# Substitutions in a minibinder against a Pseudomonas DUF3630 family protein

The starting design is an 85-residue, four-helix minibinder set against the strands and loops of a DUF3630 family protein from Pseudomonas. All structures here are computed, as is each judgment that a change strengthens, weakens or preserves binding; nothing is measured.

Target sequence: MAIEKMHSGHSCLSLSAEVDWEGFPRYAEIILGLLGGTVTSKSDAVDVRVWDVQIKGEAFFLAYEDFPSMVGLESKSAKGDALIEGFLSVLSQSSQS

Starting design: GPSFTKEVYREIMRIFREIGREKNGGDVYKVYYQLLRKKIRKKIEGSSPEEIRQVLQQLRQMPPDLSIDVKIQILEELLEELENQ

Structure prediction before any mutation:
């Protein structure tokens, strides 16, 4: 799990390379449950799924790419960038179960 | 196994994001482009031109990213091929 800076200039938390197209909705449910977030819209196209989500009052993209297989949580704002650090901490602790 | 293949492709994508912003046409970009084009061609097999245009419209509304831009370019090329048959 790592934080990267995207083309937008905002932070993205790289989550998983083991999720597939069919598994992404369940994985998203688990991630958002841990972070206290909700899905606000869904956009699926060819080999990518970009879901708008709201977490702690800020908007993010929860995105799946089929090739290479990857899930990421991308911030849309400076406030979201700051929150991403806390999300990494929360999710890293939960992955130890 | 499959985990090794996914991990190698993930590493290629990570390197491509770092290098691809500064260079268009490097060997890593070429490999990524060719592999992605092959996968997308298979996914849209049997699609109509109108279905492909709808996918393009959806992709153009997504957050800008190098991988999204490459997908758009690939689909535009494949759409042109289909319409010239």
């Amino acid at each position: 799990m790592a934080i990267e800076k995207m083309h937008s200039g905002h932070s993205c938390l790289s989550l998983s390379a083991e999720v597939d197209w069919e598994g992404f909705p369940r994985y998203a449910e688990i991630i958002l449950g841990l972070l206290g977030g909700t899905v606000t819209s869904k956009s699926d196209a060819v080999d990518v799924r970009v879901w708008d989500v709201q977490i702690k009052g800020e908007a993010f993209f929860l995105a799946y790419e089929d090739f290479p297989s990857m899930v990421g949580l991308e911030s849309k704002s400076a406030k979201g960038d700051a929150l991403i650090e806390g999300f990494l901490s929360v999710l890293s602790q939960s992955s130890q179960s | 196994g499959p985990s090794f293949t996914k991990e190698v492709y993930r590493e290629i994508m990570r390197i491509f994001r770092e290098i691809g912003r500064e260079k268009n046409g490097g060997d890593v970009y070429k490999v990524y482009y060719q592999l992605l084009r092959k996968k997308i061609r298979k996914k849209i097999e049997g699609s109509s031109p109108e279905e492909i245009r709808q996918v393009l419209q959806q992709l153009r509304q997504m957050p800008p990213d190098l991988s999204i831009d490459v997908k758009i370019q690939i689909l535009e090329e494949l759409l042109e091929e289909l319409e010239n048959q």

Binder Y9, Y32, L35, L36 and K39 gather around target F67, while Y9 and M13 rest against target P68. Binder V55, L59, M62, P63 and I68 cover a second nonpolar patch that includes target A45, V46, V48, V50 and F61. Binder R17 forms salt bridges with target E4 and E65, and binder K43 forms one with target D66.

Each step changes the template, meaning the best design so far, and is compared with it. Substitutions are always in the binder, and target residues are marked as such.

## Step 1: R21->Q/K39->I/P64->F/K71->H

When R21->Q/K39->I/P64->F/K71->H is modeled, the complex is destabilized. In the template, K39 lies against target F67 and K71 against target D47 and V48, while loop residues R21 and P64 have no lasting contact. The variant cannot be placed reliably. Removing positive charges near an acidic surface may hurt, but the four changes cannot be separated. The template stays.

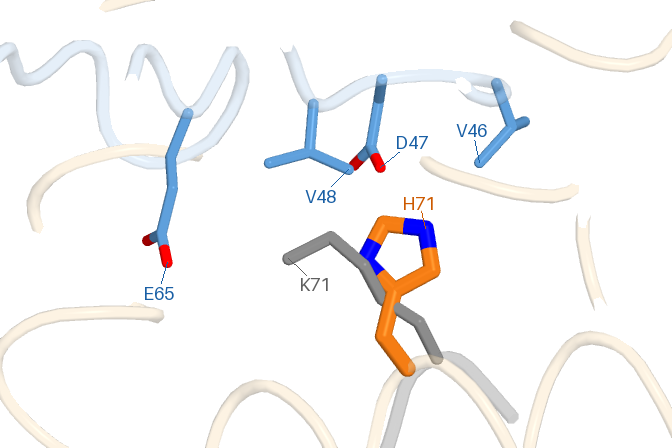
K71->H overlaid on the template's pose near target V46, D47, V48 and E65, with the old side chain gray, the new one orange and target residues blue. Throughout, dashed lines are the polar contacts of just the one model drawn; the text follows the consensus of the predictions, so the two can differ.

## Step 2: K39->R

The K39->R variant is predicted to be beneficial. Arginine keeps this helix 2 position against target F67 and adds a salt bridge to target D66, although K43 loses its hydrogen bond to the backbone of target V46. The longer reach and flat charged end of arginine probably suit a spot where an acid adjoins an aromatic ring. This variant becomes the template.

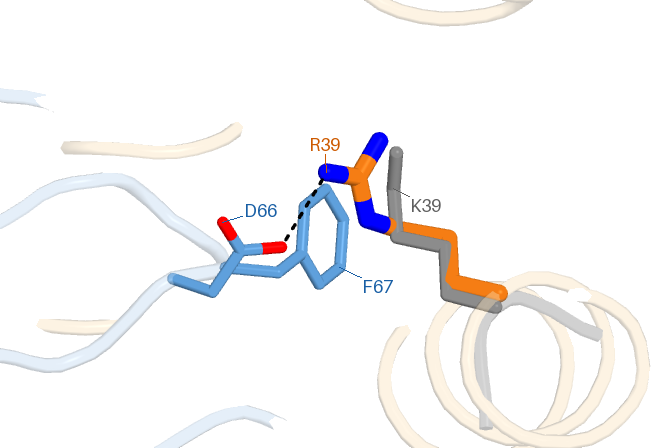
K39->R beside target D66 and F67.

## Step 3: R39->M/V55->S/L66->G/K71->M

After R39->M/V55->S/L66->G/K71->M, the binder is predicted to bind much more loosely, and its position becomes uncertain. Methionine cannot form the salt bridges that R39 makes with target D66 or that K71 now makes with target D47 and E65. Serine offers target V46 less nonpolar surface, and glycine may loosen helix 4. Any of these could contribute, and none is kept.

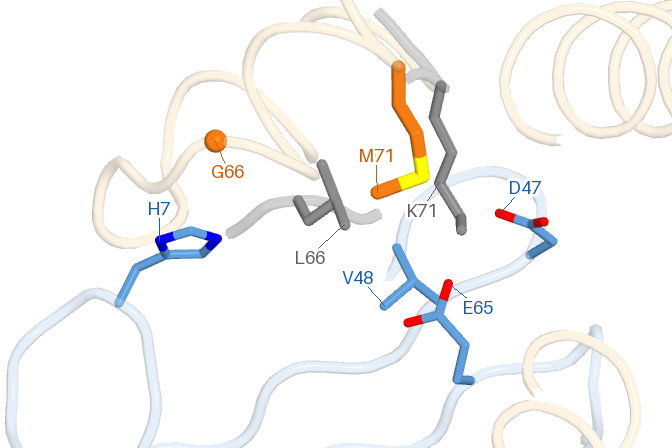
K71->M and L66->G overlaid on the template's pose, with target H7, D47, V48 and E65.

## Step 4: L59->I

L59->I versus the template gives the template a large predicted advantage. L59, in helix 3, sits against target A45, and with isoleucine no dependable binding arrangement emerges. The two side chains are the same size, so shape is the likely issue: branching next to the backbone may spoil the fit or the helix itself. Leucine stays.

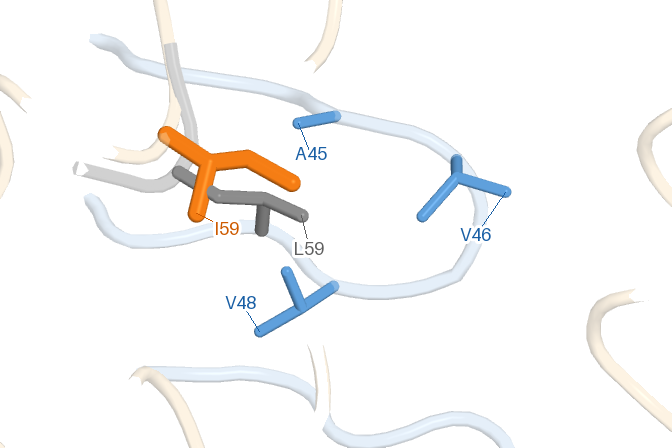
L59->I overlaid on the template's pose near target A45, V46 and V48.

## Step 5: M13->K/R17->H/I40->T/L59->N

Introduced into the template, M13->K/R17->H/I40->T/L59->N produces a large loss in predicted binding. M13 covers target P68 and L59 meets target A45, while R17 and I40 only graze the target in this template. Three nonpolar side chains turn polar or charged, plausibly weakening both interface and fold. The variant has no trustworthy pose that could single out a cause, and it is dropped.

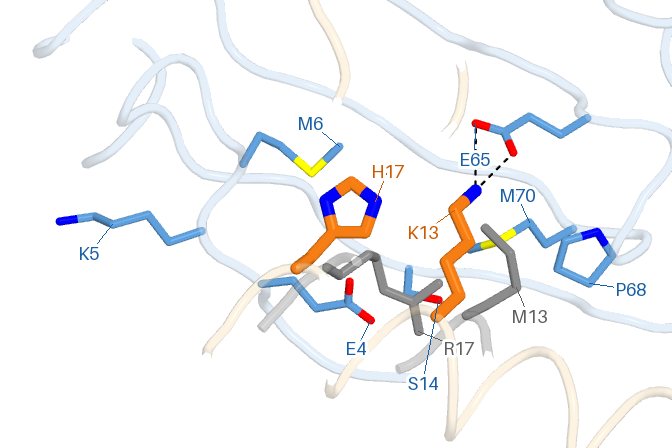
R17->H and M13->K with target E4, K5, M6, S14, E65, P68 and M70.

## Step 6: Y32->M/R39->V/M62->S/S67->R

Applied to the template, Y32->M/R39->V/M62->S/S67->R is expected to disfavor binding strongly. It replaces two neighbors of target F67 and removes the charge that R39 pairs with target D66. It also shortens M62, which spans target S43, D44, A45 and V48, and replaces the serine that hydrogen-bonds to target E65. With the variant's placement unresolved, no single substitution can be blamed. The template is unchanged.

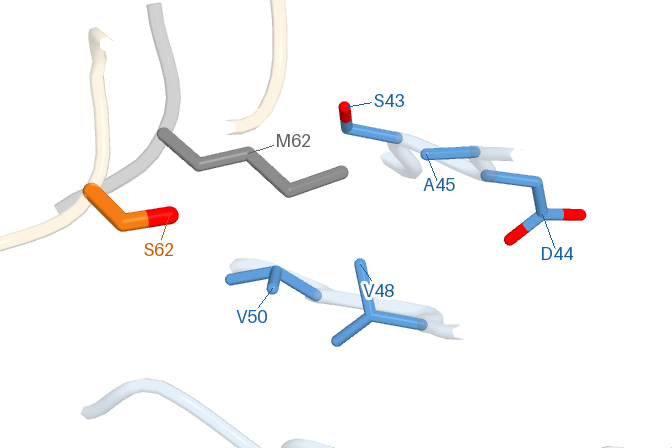
M62->S near target S43, D44, A45, V48 and V50.

## Step 7: M13->V/E18->Q/I19->N/S67->V

When M13->V/E18->Q/I19->N/S67->V is modeled, the complex is stabilized. V13 touches target M70 as well as P68. Q18 brushes target E4 through H7, and N19 brushes target H7, where neither predecessor had steady contact. V67 gives up the hydrogen bond to target E65, and Y32 and L36 leave target F67.

Meanwhile, the unchanged R10 gains hydrogen bonds to the backbone of target P68 and S69. A smaller residue at 13 and one less negative charge near target E4 may let helix 1 settle closer, but the credit belongs to the set. All four are carried forward.

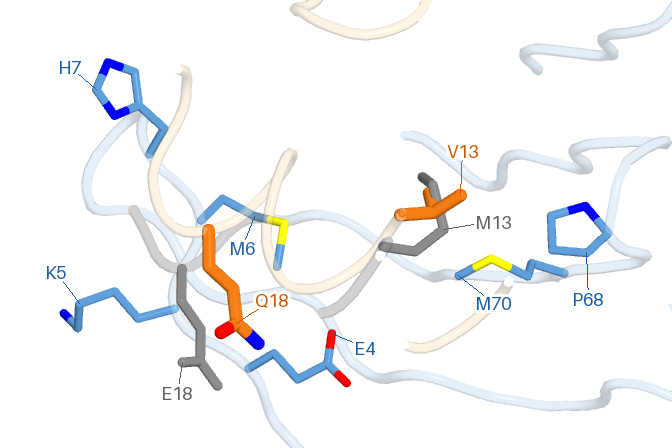
E18->Q and M13->V, with the old binder overlaid on the new pose, near target E4, K5, M6, H7, P68 and M70.

## Step 8: Y9->F/R39->M/L59->R/D65->Q

The Y9->F/R39->M/L59->R/D65->Q variant is predicted to be highly detrimental. Y9, beside target F67 and P68, loses its hydroxyl, R39 loses the charge that pairs with target D66, and a long charged chain replaces the leucine against target A45. Neutralizing D65 could ease repulsion from target E65 and E74, but any such benefit is hidden in a variant that finds no reliable pose. The template stays.

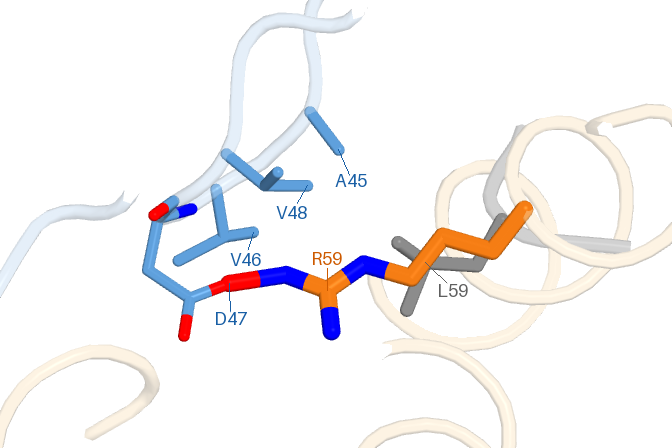
L59->R near target A45, V46, D47 and V48.

## Step 9: R10->A

After R10->A, the binder is predicted to bind more loosely. From helix 1, R10 hydrogen-bonds to the backbone of target A17, P68 and S69 and also lies against target M70. Alanine retains only a contact with target P68. It has no side-chain donors for backbone carbonyls, which probably explains the loss. Arginine is retained.

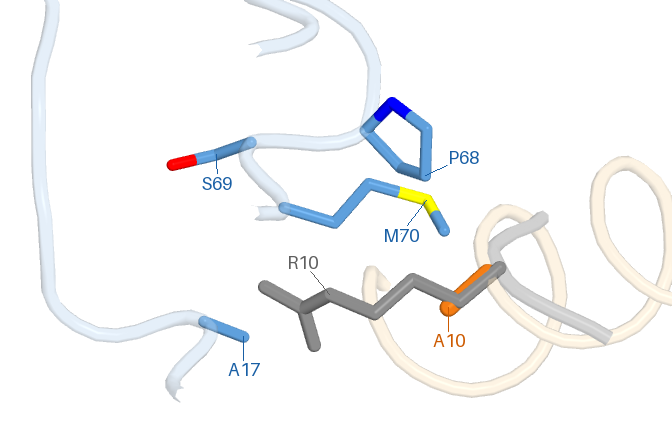
R10->A with target A17, P68, S69 and M70.

## Step 10: V55->I

V55->I versus the template gives the variant a large predicted advantage. Both residues touch target V46 from helix 3, and isoleucine's extra carbon may fill the space better. Contacts also appear between Q58 and target A45, Q18 and target E4, and Y32 and target F67, suggesting that the whole binder seats more snugly. This variant becomes the template.

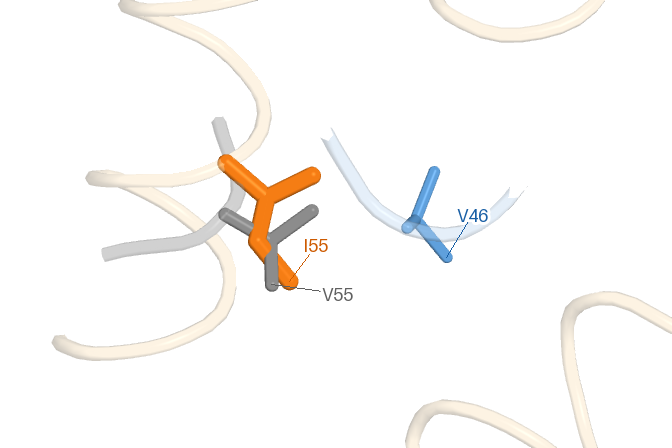
V55->I beside target V46.

## Step 11: I40->L

Introduced into the template, I40->L produces no net change in predicted binding. Leucine makes fuller contact with target V46 and D47, which isoleucine only skims from helix 2, and M62 picks up target D44. However, K43 loses touch with target V46 and Q18 loses its hydrogen bond to target E4. The gains and losses seem to cancel, and I40 stays.

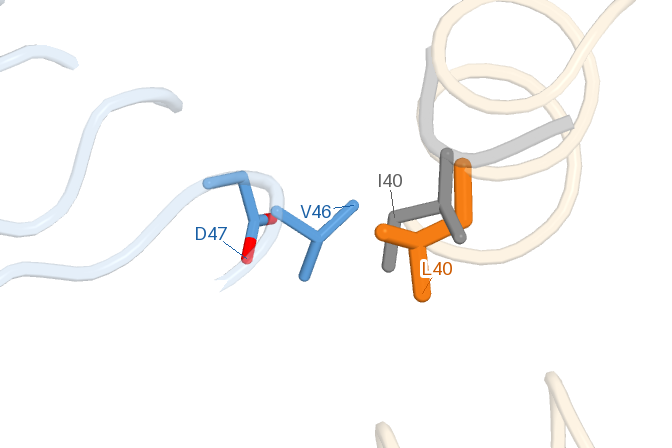
I40->L beside target V46 and D47.

## Step 12: R10->A/Q18->E/Q58->E/D69->N

Applied to the template, R10->A/Q18->E/Q58->E/D69->N is expected to disfavor binding strongly. A10 loses arginine's backbone hydrogen bonds and the salt bridge it now makes with target E18. The binder's new E18 gives up the hydrogen bond to target E4, and E58 the one to the backbone of target D44, though it still touches target A45. Position 69 stays off the interface. Lost donors and added negative charge probably suit this acidic surface poorly, and the set is dropped.

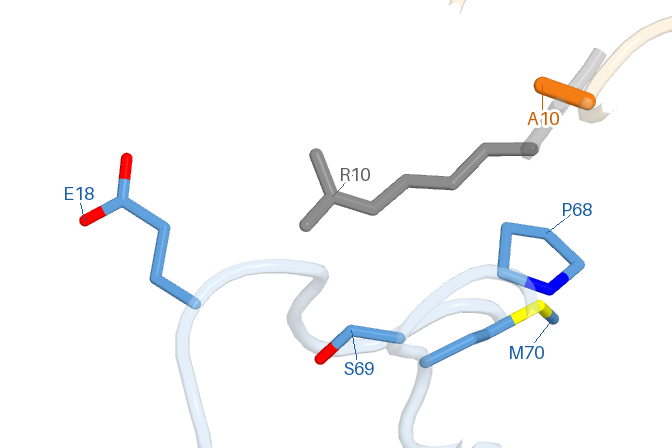
R10->A with target E18, P68, S69 and M70.

## Step 13: F4->I

When F4->I is modeled, the complex is destabilized. Neither side chain has lasting contact with the target, yet Q18 separates from target E4 and Y32 from target F67. The effect appears indirect, perhaps through the way phenylalanine supports helix 1 within the binder. F4 is kept.

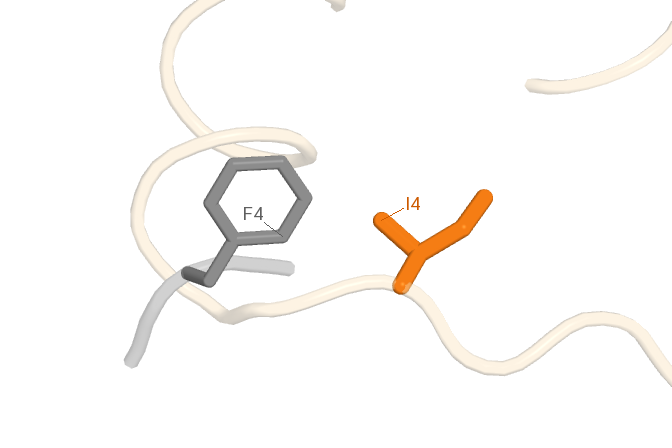
F4->I with the old binder overlaid on the new pose and no target residue close enough to draw.

## Step 14: Y9->A

The Y9->A variant is predicted to be detrimental. Alanine still touches target F67 and P68, and T5 gains contact with target F67, while Q18 lies less closely against target E4. The partners at position 9 are the same, but a methyl group presumably covers much less of their rings than tyrosine does. Y9 remains.

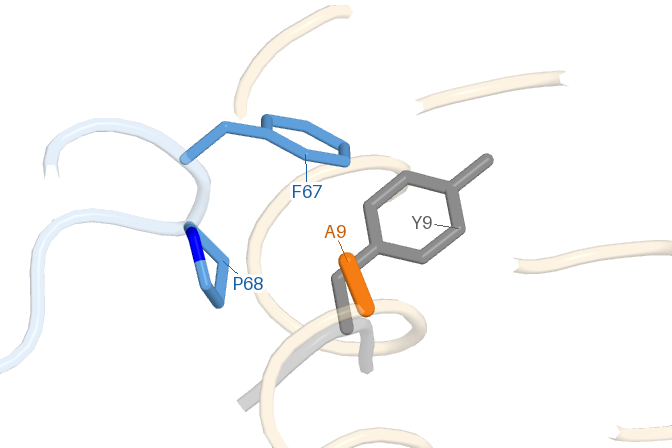
Y9->A beside target F67 and P68.

## Step 15: R17->K

After R17->K, the binder is expected to bind much more loosely. Lysine preserves both the contact with target M6 and the backbone-to-backbone hydrogen bond with target H7, and even adds a salt bridge to target E65. These contacts do not explain the loss, and they show that an extra salt bridge is no guarantee of improvement. R17 stays.

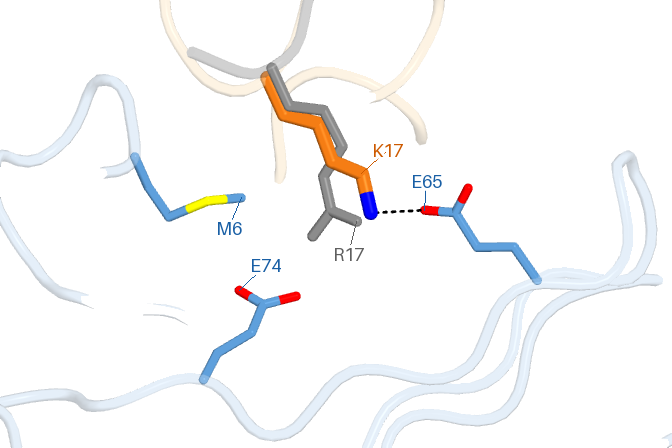
R17->K with target M6, E65 and E74.

## Step 16: R10->A

R10->A versus the current template gives the template a large predicted advantage. Alanine still meets target P68 and M70, but the salt bridge to target E18 and the hydrogen bonds to the backbone of target P68 and S69 are gone. The penalty exceeds that in step 9, perhaps because the salt bridge is now also at stake. This substitution alone could account for the result of step 12. R10 is kept.

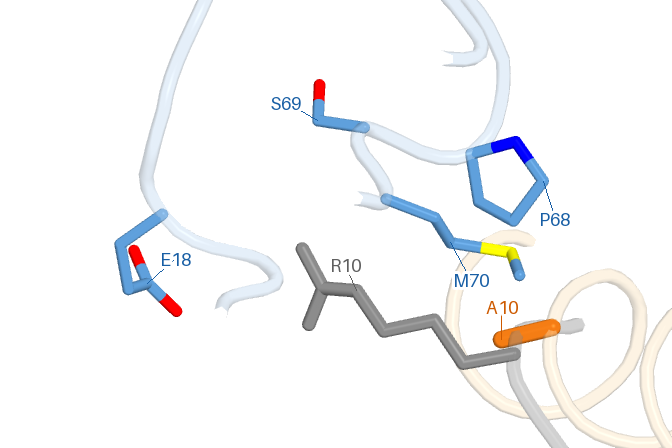
R10->A beside target E18, P68, S69 and M70.

## Step 17: K71->M

Introduced into the template, K71->M produces a large loss in predicted binding. K71 reaches from helix 4 to form salt bridges with target D47 and E65, and without it the binder cannot be positioned with confidence. Methionine is similar in length but uncharged, so the positive charge is probably what matters. This fits steps 1 and 3, which also replace this lysine. K71 stays.

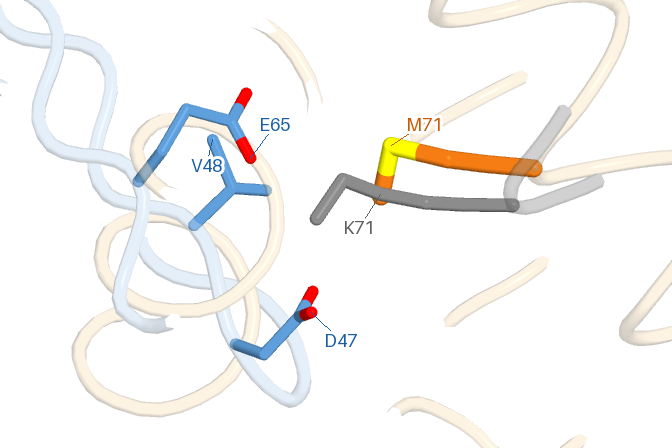
K71->M overlaid on the template's pose near target D47, V48 and E65.

## Step 18: P63->H

Applied to the template, P63->H is expected to disfavor binding strongly. Proline, in the loop before helix 4, rests against target V50 and F61, whereas histidine keeps only the latter. Q58 also leaves target A45, and Q18 loses its hydrogen bond to target E4. Proline's compact ring probably both fits this patch and stiffens the loop. It is retained.

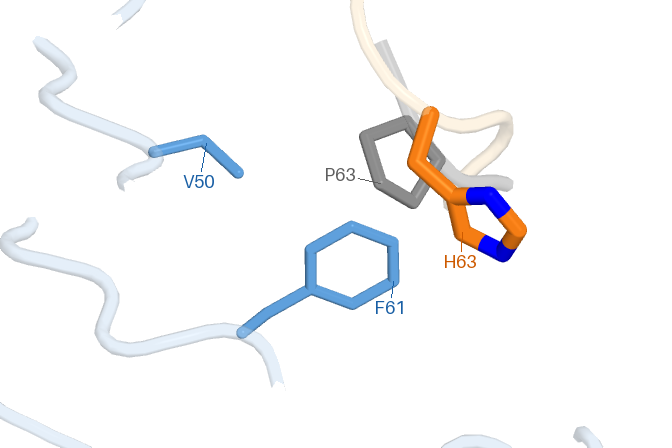
P63->H beside target V50 and F61.

## Step 19: Y32->F

When Y32->F is modeled, the complex is greatly destabilized. Y32 touches target F67 from helix 2, but phenylalanine has no steady target contact, and Q18 disengages from target E4. Only a hydroxyl is removed. It may help position the ring or the helices, though no hydrogen bond from it to the target is seen. Y32 stays.

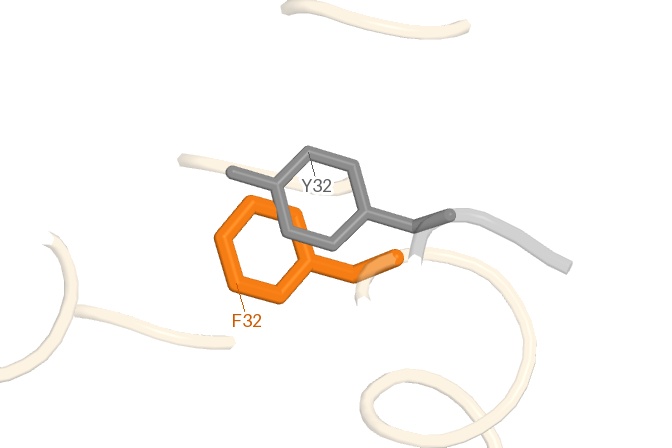
Y32->F with the old binder overlaid on the new pose and no target residue close enough to draw.

## The final design

The best design overall comes from step 10 and carries M13->V/E18->Q/I19->N/K39->R/V55->I/S67->V. It is predicted to bind far better than the starting design, with a confidently modeled interface.

Final design: GPSFTKEVYREIVRIFRQNGREKNGGDVYKVYYQLLRKRIRKKIEGSSPEEIRQILQQLRQMPPDLVIDVKIQILEELLEELENQ

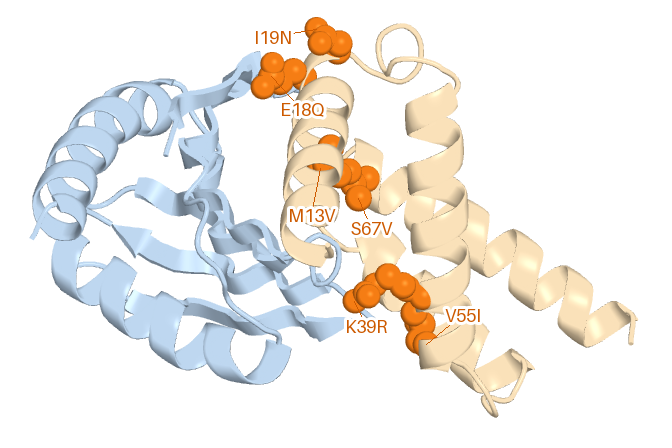
The whole final complex, with the target pale blue, the binder pale orange and side chains that differ from the start as orange spheres.

## What the target wants from a binder

The predictions favor positive side chains placed against the target's acids. R10 pairs with target E18 and hydrogen-bonds to the backbone of target P68 and S69, R39 pairs with target D66, and K71 bridges target D47 and E65. Arginine does better than lysine at both 17 and 39, although the reason at 17 is unclear.

They also favor closely fitted cover for two nonpolar patches. Around target F67 and P68, that means tyrosines at 9 and 32. Across target A45, V46, V50 and F61, it means isoleucine at 55, leucine at 59 and proline at 63. Position 40 accepts either isoleucine or leucine. V13, Q18, N19 and V67 are supported only as a group.

The predictions argue against removing the charges at 10 and 71, trimming Y9, or replacing F4, even though F4 lies off the interface. Added acids look unpromising, but appear only alongside other changes. Similar residues should not be assumed interchangeable, since L59->I, R17->K and Y32->F each carry a large predicted cost.